Biochemist: The target is a putative toxin-antitoxin system toxin component of the PIN family, from Thermotogota.

Target sequence: MKIVVDTNVIISGLLKPRSHPAKILNSILFGEVRTCADSRIIDEYRNVLLRDKFSFPKEDVDSLISYLESTSILVSPPPVPFKIKDPGDMPFIEVAYYLHVPVVTGNVRHFKGLQEIKIFTPTEFLIFCRGYRENLSKQERKPN

Starting binder sequence: DDDDDDDDDDDDESDDEFLKRLIERFYKRVQELIAAIQKEPDPEEKKKLLKELVVAIRWFFRYMFLYLRRARQ

Nothing here is measured in the lab: the structures and the effects on binding are all computed predictions.

What happens with D8A/L22K/V55A in the binder?

Structural biologist: Predicted affinity falls sharply. In the starting binder, Leu22 on helix 1 rests on target Phe30, Val55 on helix 2 sits against target Leu29, Ser63 and Tyr67, and loop residue Asp8 only grazes target Lys23. The mutant cannot be placed reliably. Charging one hydrophobic contact and shrinking another could both hurt, but their effects are not separable here.

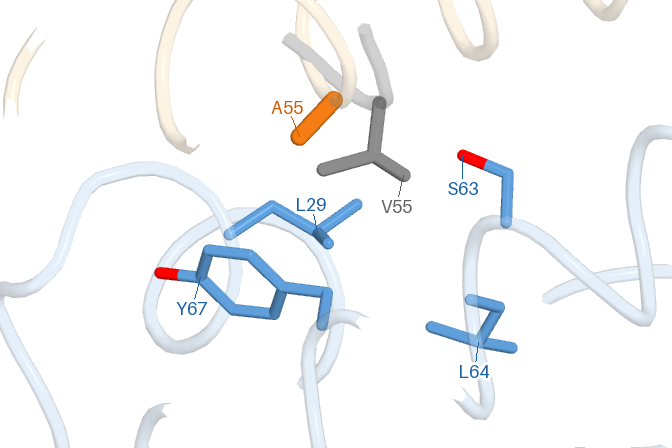
V55A beside target Leu29, Ser63, Leu64 and Tyr67, with the old side chain gray, the new one orange and the target's residues blue. These views use one predicted model apiece and draw its polar contacts as dashes; some don't hold up in repeat predictions, and the text doesn't count them.

Biochemist: What about F26Q, in helix 1 of the starting design?

Structural biologist: That mutant is expected to be a much weaker binder. The binder's Phe26 nestles against target Asn26, Leu29 and Phe30. With glutamine, no dependable binding arrangement emerges, probably because a polar amide is a poor substitute for a ring on this largely hydrophobic patch.

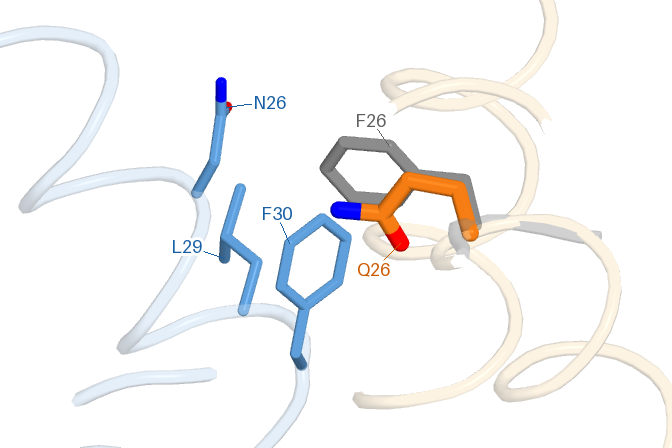
F26Q laid onto the earlier design's pose, with target Asn26, Leu29 and Phe30.

Biochemist: And R62Q, on helix 2?

Structural biologist: Predicted affinity decreases greatly. Binder Arg62 forms a salt bridge with target Asp60. Glutamine can make hydrogen bonds but is shorter and uncharged, which may be why the mutant's position becomes uncertain.

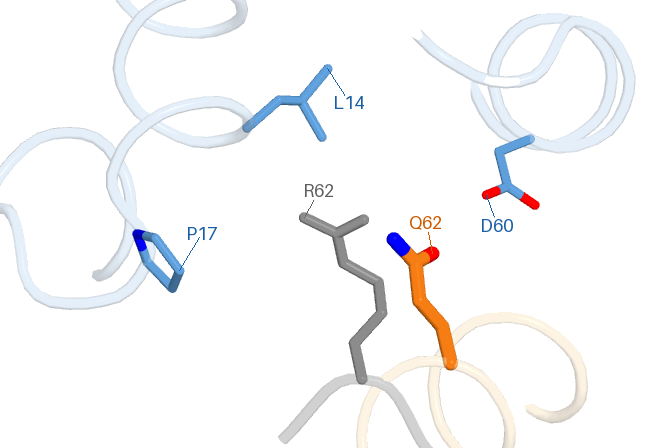
R62Q with target Leu14, Pro17 and Asp60.

Biochemist: How does F26W fare?

Structural biologist: There is a large fall in predicted affinity. Tryptophan is aromatic too, yet the mutant has no convincing fit. The site formed by target Asn26, Leu29 and Phe30 may suit phenylalanine's size and shape as well as its hydrophobicity.

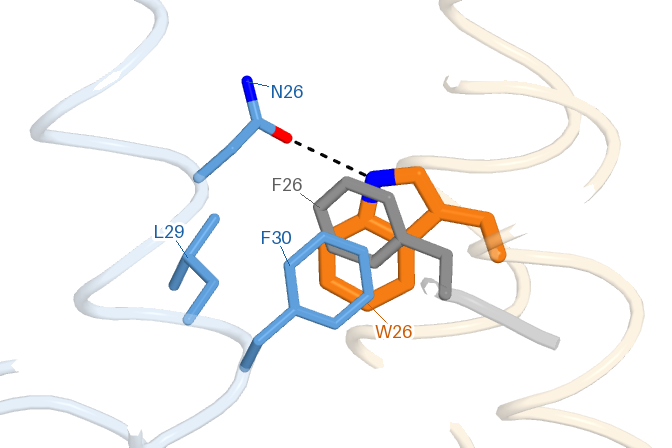
F26W with target Asn26, Leu29 and Phe30.

Biochemist: What does Y63S do on helix 2?

Structural biologist: Predicted affinity decreases. Binder Tyr63 lies against target Pro17 and Asn26 and hydrogen-bonds to that asparagine. Serine keeps a hydroxyl but presumably lacks the reach and surface to do the same, though its own contacts are uncertain.

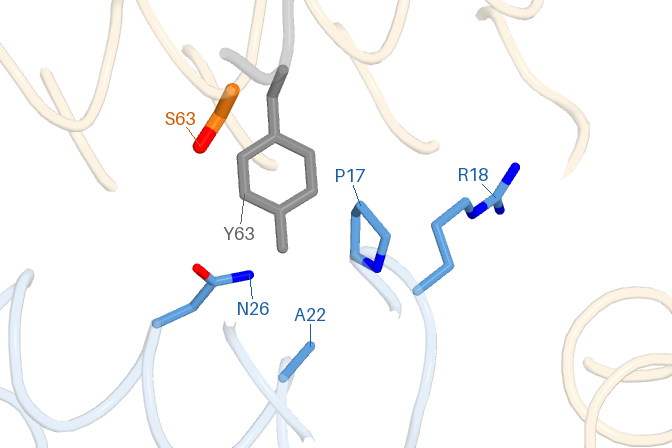
Y63S with target Pro17, Arg18, Ala22 and Asn26.

Biochemist: Suppose the swaps are D15A/R58L/Y63L.

Structural biologist: This is expected to be a far weaker binder, with no well-defined placement. Originally, binder Asp15 on helix 1 pairs with target Arg18, while binder Arg58 on helix 2 leans on target Glu59 and pairs with target Asp60. The new side chains can supply neither those salt bridges nor binder Tyr63's hydrogen bond. Any of these losses might contribute.

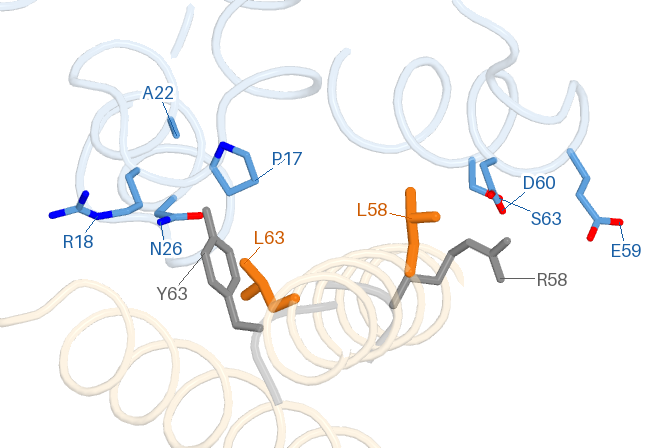
R58L/Y63L with target Pro17, Arg18, Asn26, Glu59 and Asp60 among the residues drawn.

Biochemist: And D3Y/R62E/Y63F?

Structural biologist: Predicted affinity falls steeply, and the mutant's contacts are unclear. Binder Asp3, in the loop, has no lasting partner to lose. Glutamate at binder position 62 could repel target Asp60, and phenylalanine at 63 lacks the hydroxyl for bonding to target Asn26, but neither swap is isolated.

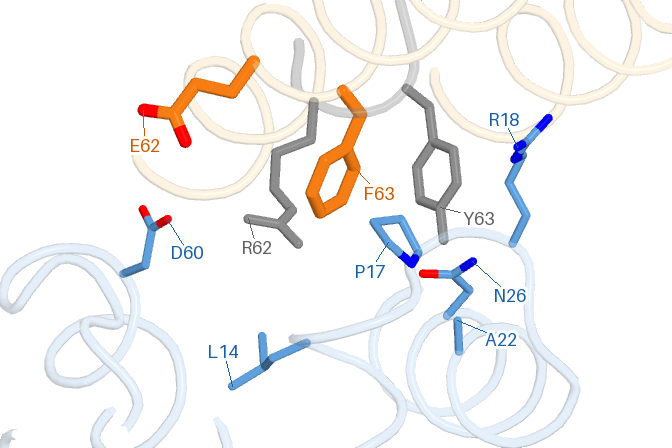
R62E/Y63F laid onto the earlier design's pose, with target residues including Leu14, Pro17, Asn26 and Asp60.

Biochemist: What comes of R62H alone?

Structural biologist: It is expected to be a much weaker binder, again without a trustworthy placement. Histidine is short and mostly neutral at physiological pH. Together with the glutamine and glutamate mutants, this suggests that target Asp60 favors a long, positive partner here.

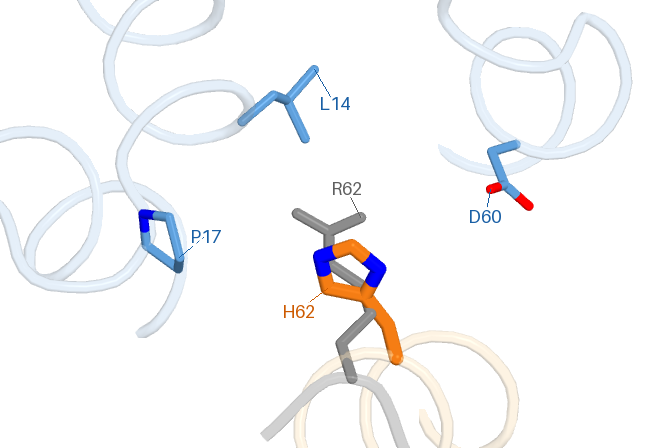
R62H with target Leu14, Pro17 and Asp60.

Biochemist: How about L66Y, farther along helix 2?

Structural biologist: Predicted affinity rises. Both leucine and tyrosine rest on Pro17 in a target loop. Aromatic rings often stack well against proline, so a better match to the same partner is a plausible reason. This mutant replaces the starting design as the running best.

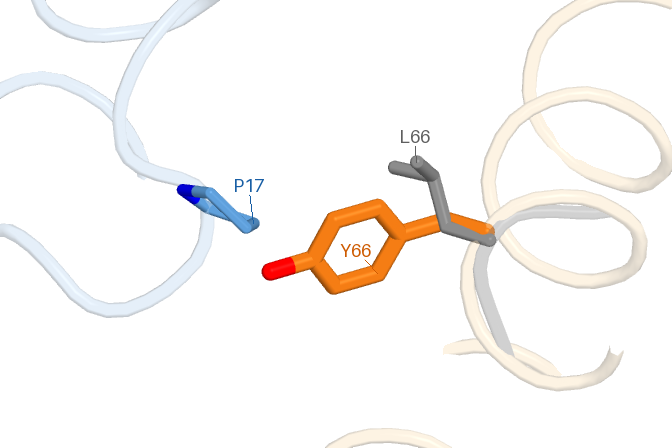
L66Y with target Pro17, the old binder laid onto the new pose.

Biochemist: With that carried forward, what does E52M do?

Structural biologist: Predicted affinity increases. On binder helix 2, Met52 contacts target Tyr67 and Thr71, just as glutamate does. A flexible, nonpolar side chain probably suits the ring and the threonine methyl better than a carboxylate, which is costly to shield from water. The running best is now E52M/L66Y.

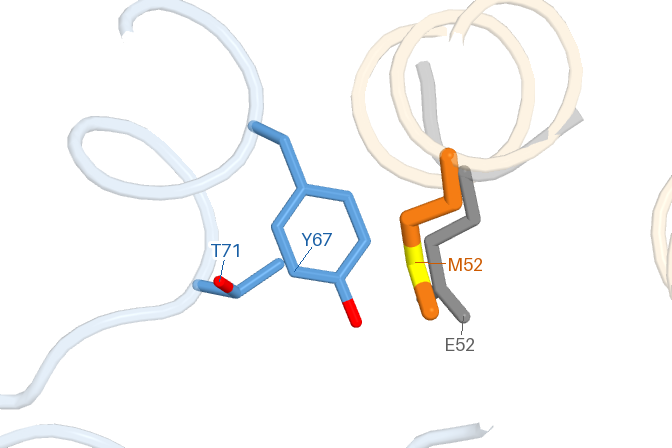
E52M with target Tyr67 and Thr71.

Biochemist: What if V55A is added by itself?

Structural biologist: Predicted affinity falls a long way. Binder Ala55 still touches target Tyr67 but loses target Leu29 and Ser63, and the binder shifts. Its Ala56, Arg62 and Tyr67 gain packing against target Tyr67, Asp60 and Pro17, respectively. However, binder Phe26 leaves target Asn26, binder Arg29 loses its hydrogen bond to target Leu29's backbone, and binder Arg58 loses its salt bridge to target Asp60. Valine's bulk seems to help seat both helices.

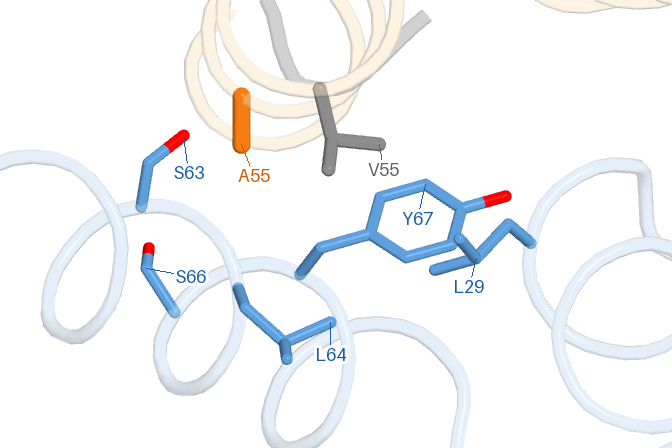
V55A with target Leu29, Ser63, Leu64, Ser66 and Tyr67.

Biochemist: And R25N, on helix 1 of the running best?

Structural biologist: The mutant is expected to be a far weaker binder. Binder Arg25 lies along target Phe30 and forms a salt bridge with target Glu32. Asparagine, short and neutral, is unlikely to fill both roles, and the complex becomes poorly defined.

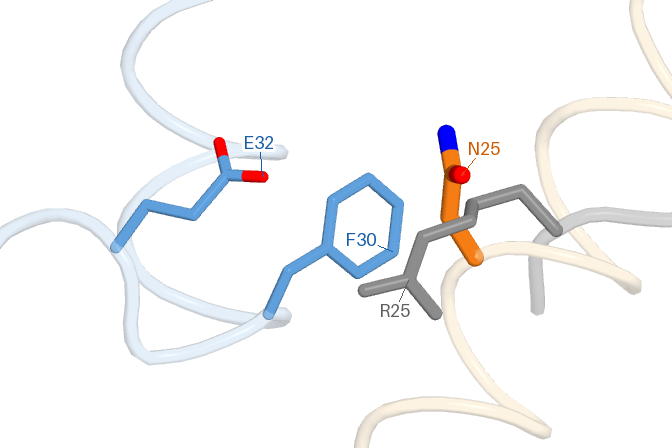
R25N with target Phe30 and Glu32.

Biochemist: What about D4G, in the binder's acidic N-terminal loop?

Structural biologist: Predicted affinity is essentially unchanged. Neither aspartate nor glycine keeps in contact with the target, consistent with a position that contributes little. The swap is not carried forward.

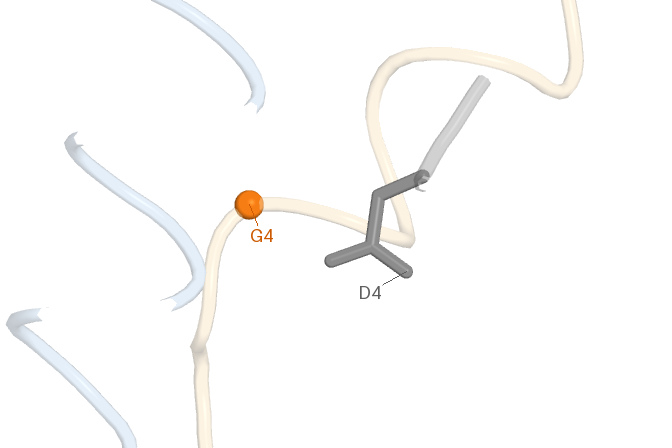
D4G, the old binder laid onto the new pose, with no target residue near enough to draw.

Biochemist: How does D6A/S14D/Y66H compare?

Structural biologist: Predicted affinity decreases sharply. In the binder's loop, position 6 has no stable contact either way, and position 14 loses a faint touch on target Arg18. Binder His66 still meets target Pro17, but the binder moves. Its Arg25 gains a hydrogen bond to target Ser27, and its Arg29 reaches target Gly31 and Tyr67. Meanwhile, its Phe26 and Val55 both leave target Leu29, and Phe26 also leaves target Asn26. That lost packing may be the cost, though no single swap can be blamed.

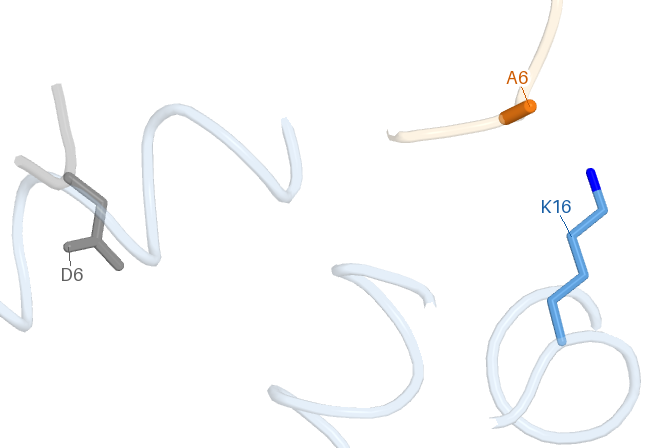
D6A with target Lys16, the old binder laid onto the new pose.

Biochemist: What happens with D10E/L22H/V54T?

Structural biologist: It is expected to be a stronger binder. In the binder's loop, Asp10 only skims target Lys23, whereas the longer Glu10 forms a salt bridge with it. On helix 1, His22 settles against target Asn26 and Phe30, which Leu22 merely brushes in the running best. On helix 2, Thr54 hardly reaches target Ser63, like valine before it. The binder also shifts, bringing its Arg21 near target Lys23, a possible repulsion. The new contacts may outweigh that, but the credit belongs to the set, and all three swaps join the running best.

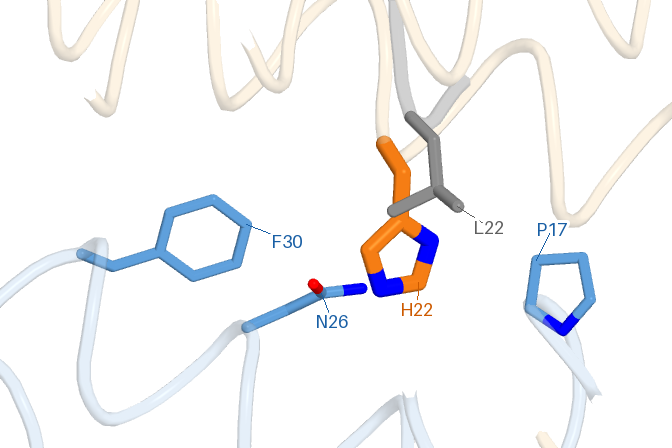
L22H with target Pro17, Asn26 and Phe30.

Biochemist: From there, what about D7N/R29K/V55D?

Structural biologist: Predicted affinity falls heavily, and no reliable arrangement remains. Binder Asp7, in the loop, has no persistent contact in the running best. Binder Arg29 on helix 1 lies on target Phe30 and hydrogen-bonds to the backbone of target Leu29 and Phe30, which lysine may not reproduce. Binder Asp55 would also put a charge beside target Leu29 and Tyr67. Either could matter.

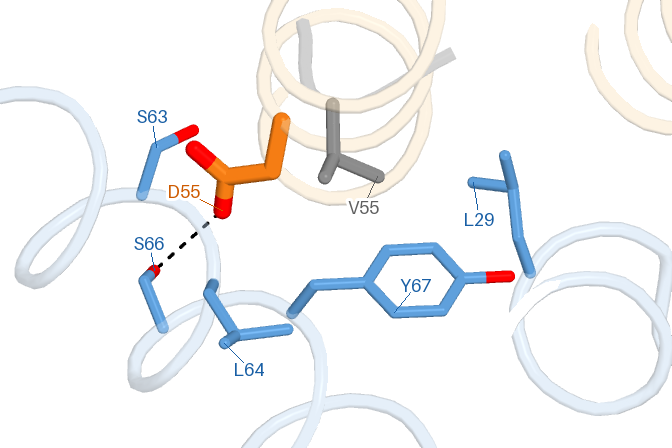
V55D with target Leu29, Ser63, Leu64, Ser66 and Tyr67.

Biochemist: And F18Y/V55A/M64Y?

Structural biologist: This mutant is expected to be a much weaker binder, and where it sits is unresolved. Beforehand, binder Phe18 on helix 1 lies against target Arg18 and Lys23, while binder Met64 on helix 2 has no regular partner. V55A is a suspect given its earlier effect alone, but the tyrosines could contribute.

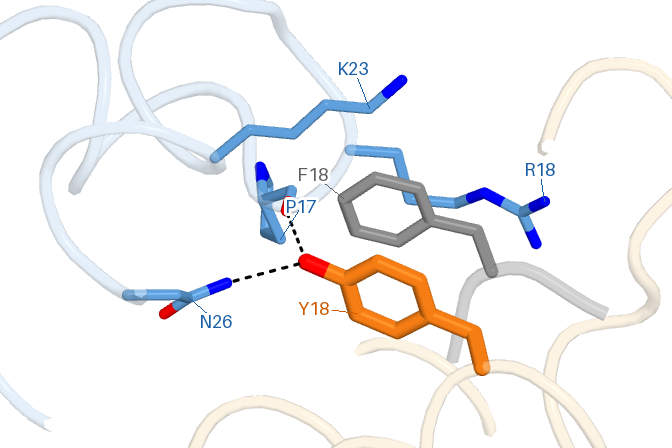
F18Y with target Pro17, Arg18, Lys23 and Asn26.

Biochemist: What does V55A alone do to this running best?

Structural biologist: Predicted affinity decreases greatly. Binder Ala55 retains target Ser63 and Tyr67 but loses target Leu29. As the binder repositions, its Asp15 stops packing against target Arg18 and its Phe26 leaves target Asn26, although its Arg21 does move away from target Lys23. Both single V55A mutants lose target Leu29, suggesting that reaching it is an important part of valine's role.

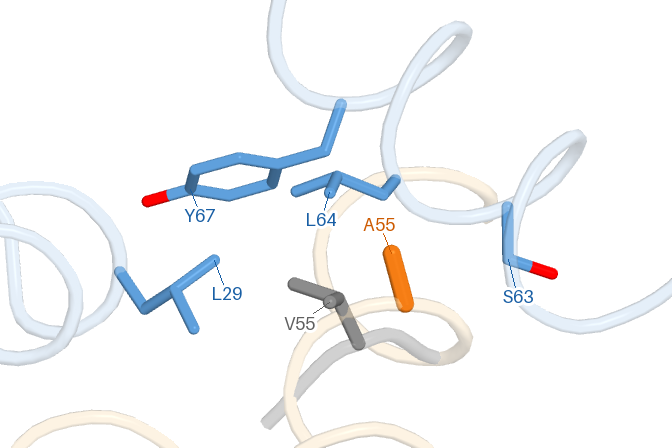
V55A with target Leu29, Ser63, Leu64 and Tyr67.

Biochemist: Which design is best overall?

Structural biologist: The one carrying D10E/L22H/E52M/V54T/L66Y. It is expected to be a much stronger binder than the starting design, and its interface is predicted with confidence.

Its sequence is: DDDDDDDDDEDDESDDEFLKRHIERFYKRVQELIAAIQKEPDPEEKKKLLKMLTVAIRWFFRYMFYYLRRARQ

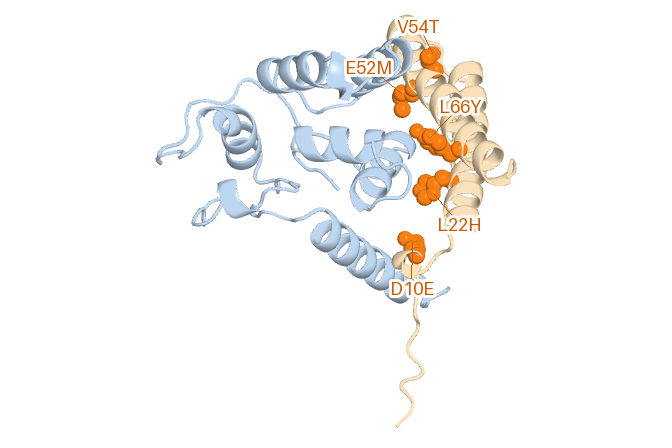
The final complex, with the target pale blue, the binder pale orange and the side chains that differ from the start as orange spheres.

Biochemist: So what does this target want from a binder?

Structural biologist: The predictions favor well-fitted hydrophobic side chains against target Leu29, Phe30 and Tyr67: phenylalanine at binder position 26, valine at 55 and methionine rather than glutamate at 52. Binder Trp59 also covers target Leu14 and Leu29, though no swap tests it. Around target Pro17, they favor tyrosines at binder positions 63 and 66, with Tyr63 hydrogen-bonding to that proline's backbone and to target Asn26.

They also favor complementary charges around that packing, most clearly binder Arg25 for target Glu32 and binder Arg62 for target Asp60. The binder's Glu10, Asp15 and Arg58 add salt bridges, its Phe18 and His22 add packing, and its Arg29 bonds to the target backbone, but those positions change only in combination, so their individual worth is less certain.

The predictions argue against shrinking binder Val55, putting glutamine or tryptophan in place of Phe26, trimming Tyr63 to serine, or trading Arg25 or Arg62 for shorter, uncharged residues. Acidic side chains at binder positions 55 and 62 also look unfavorable, though that evidence comes from combined swaps.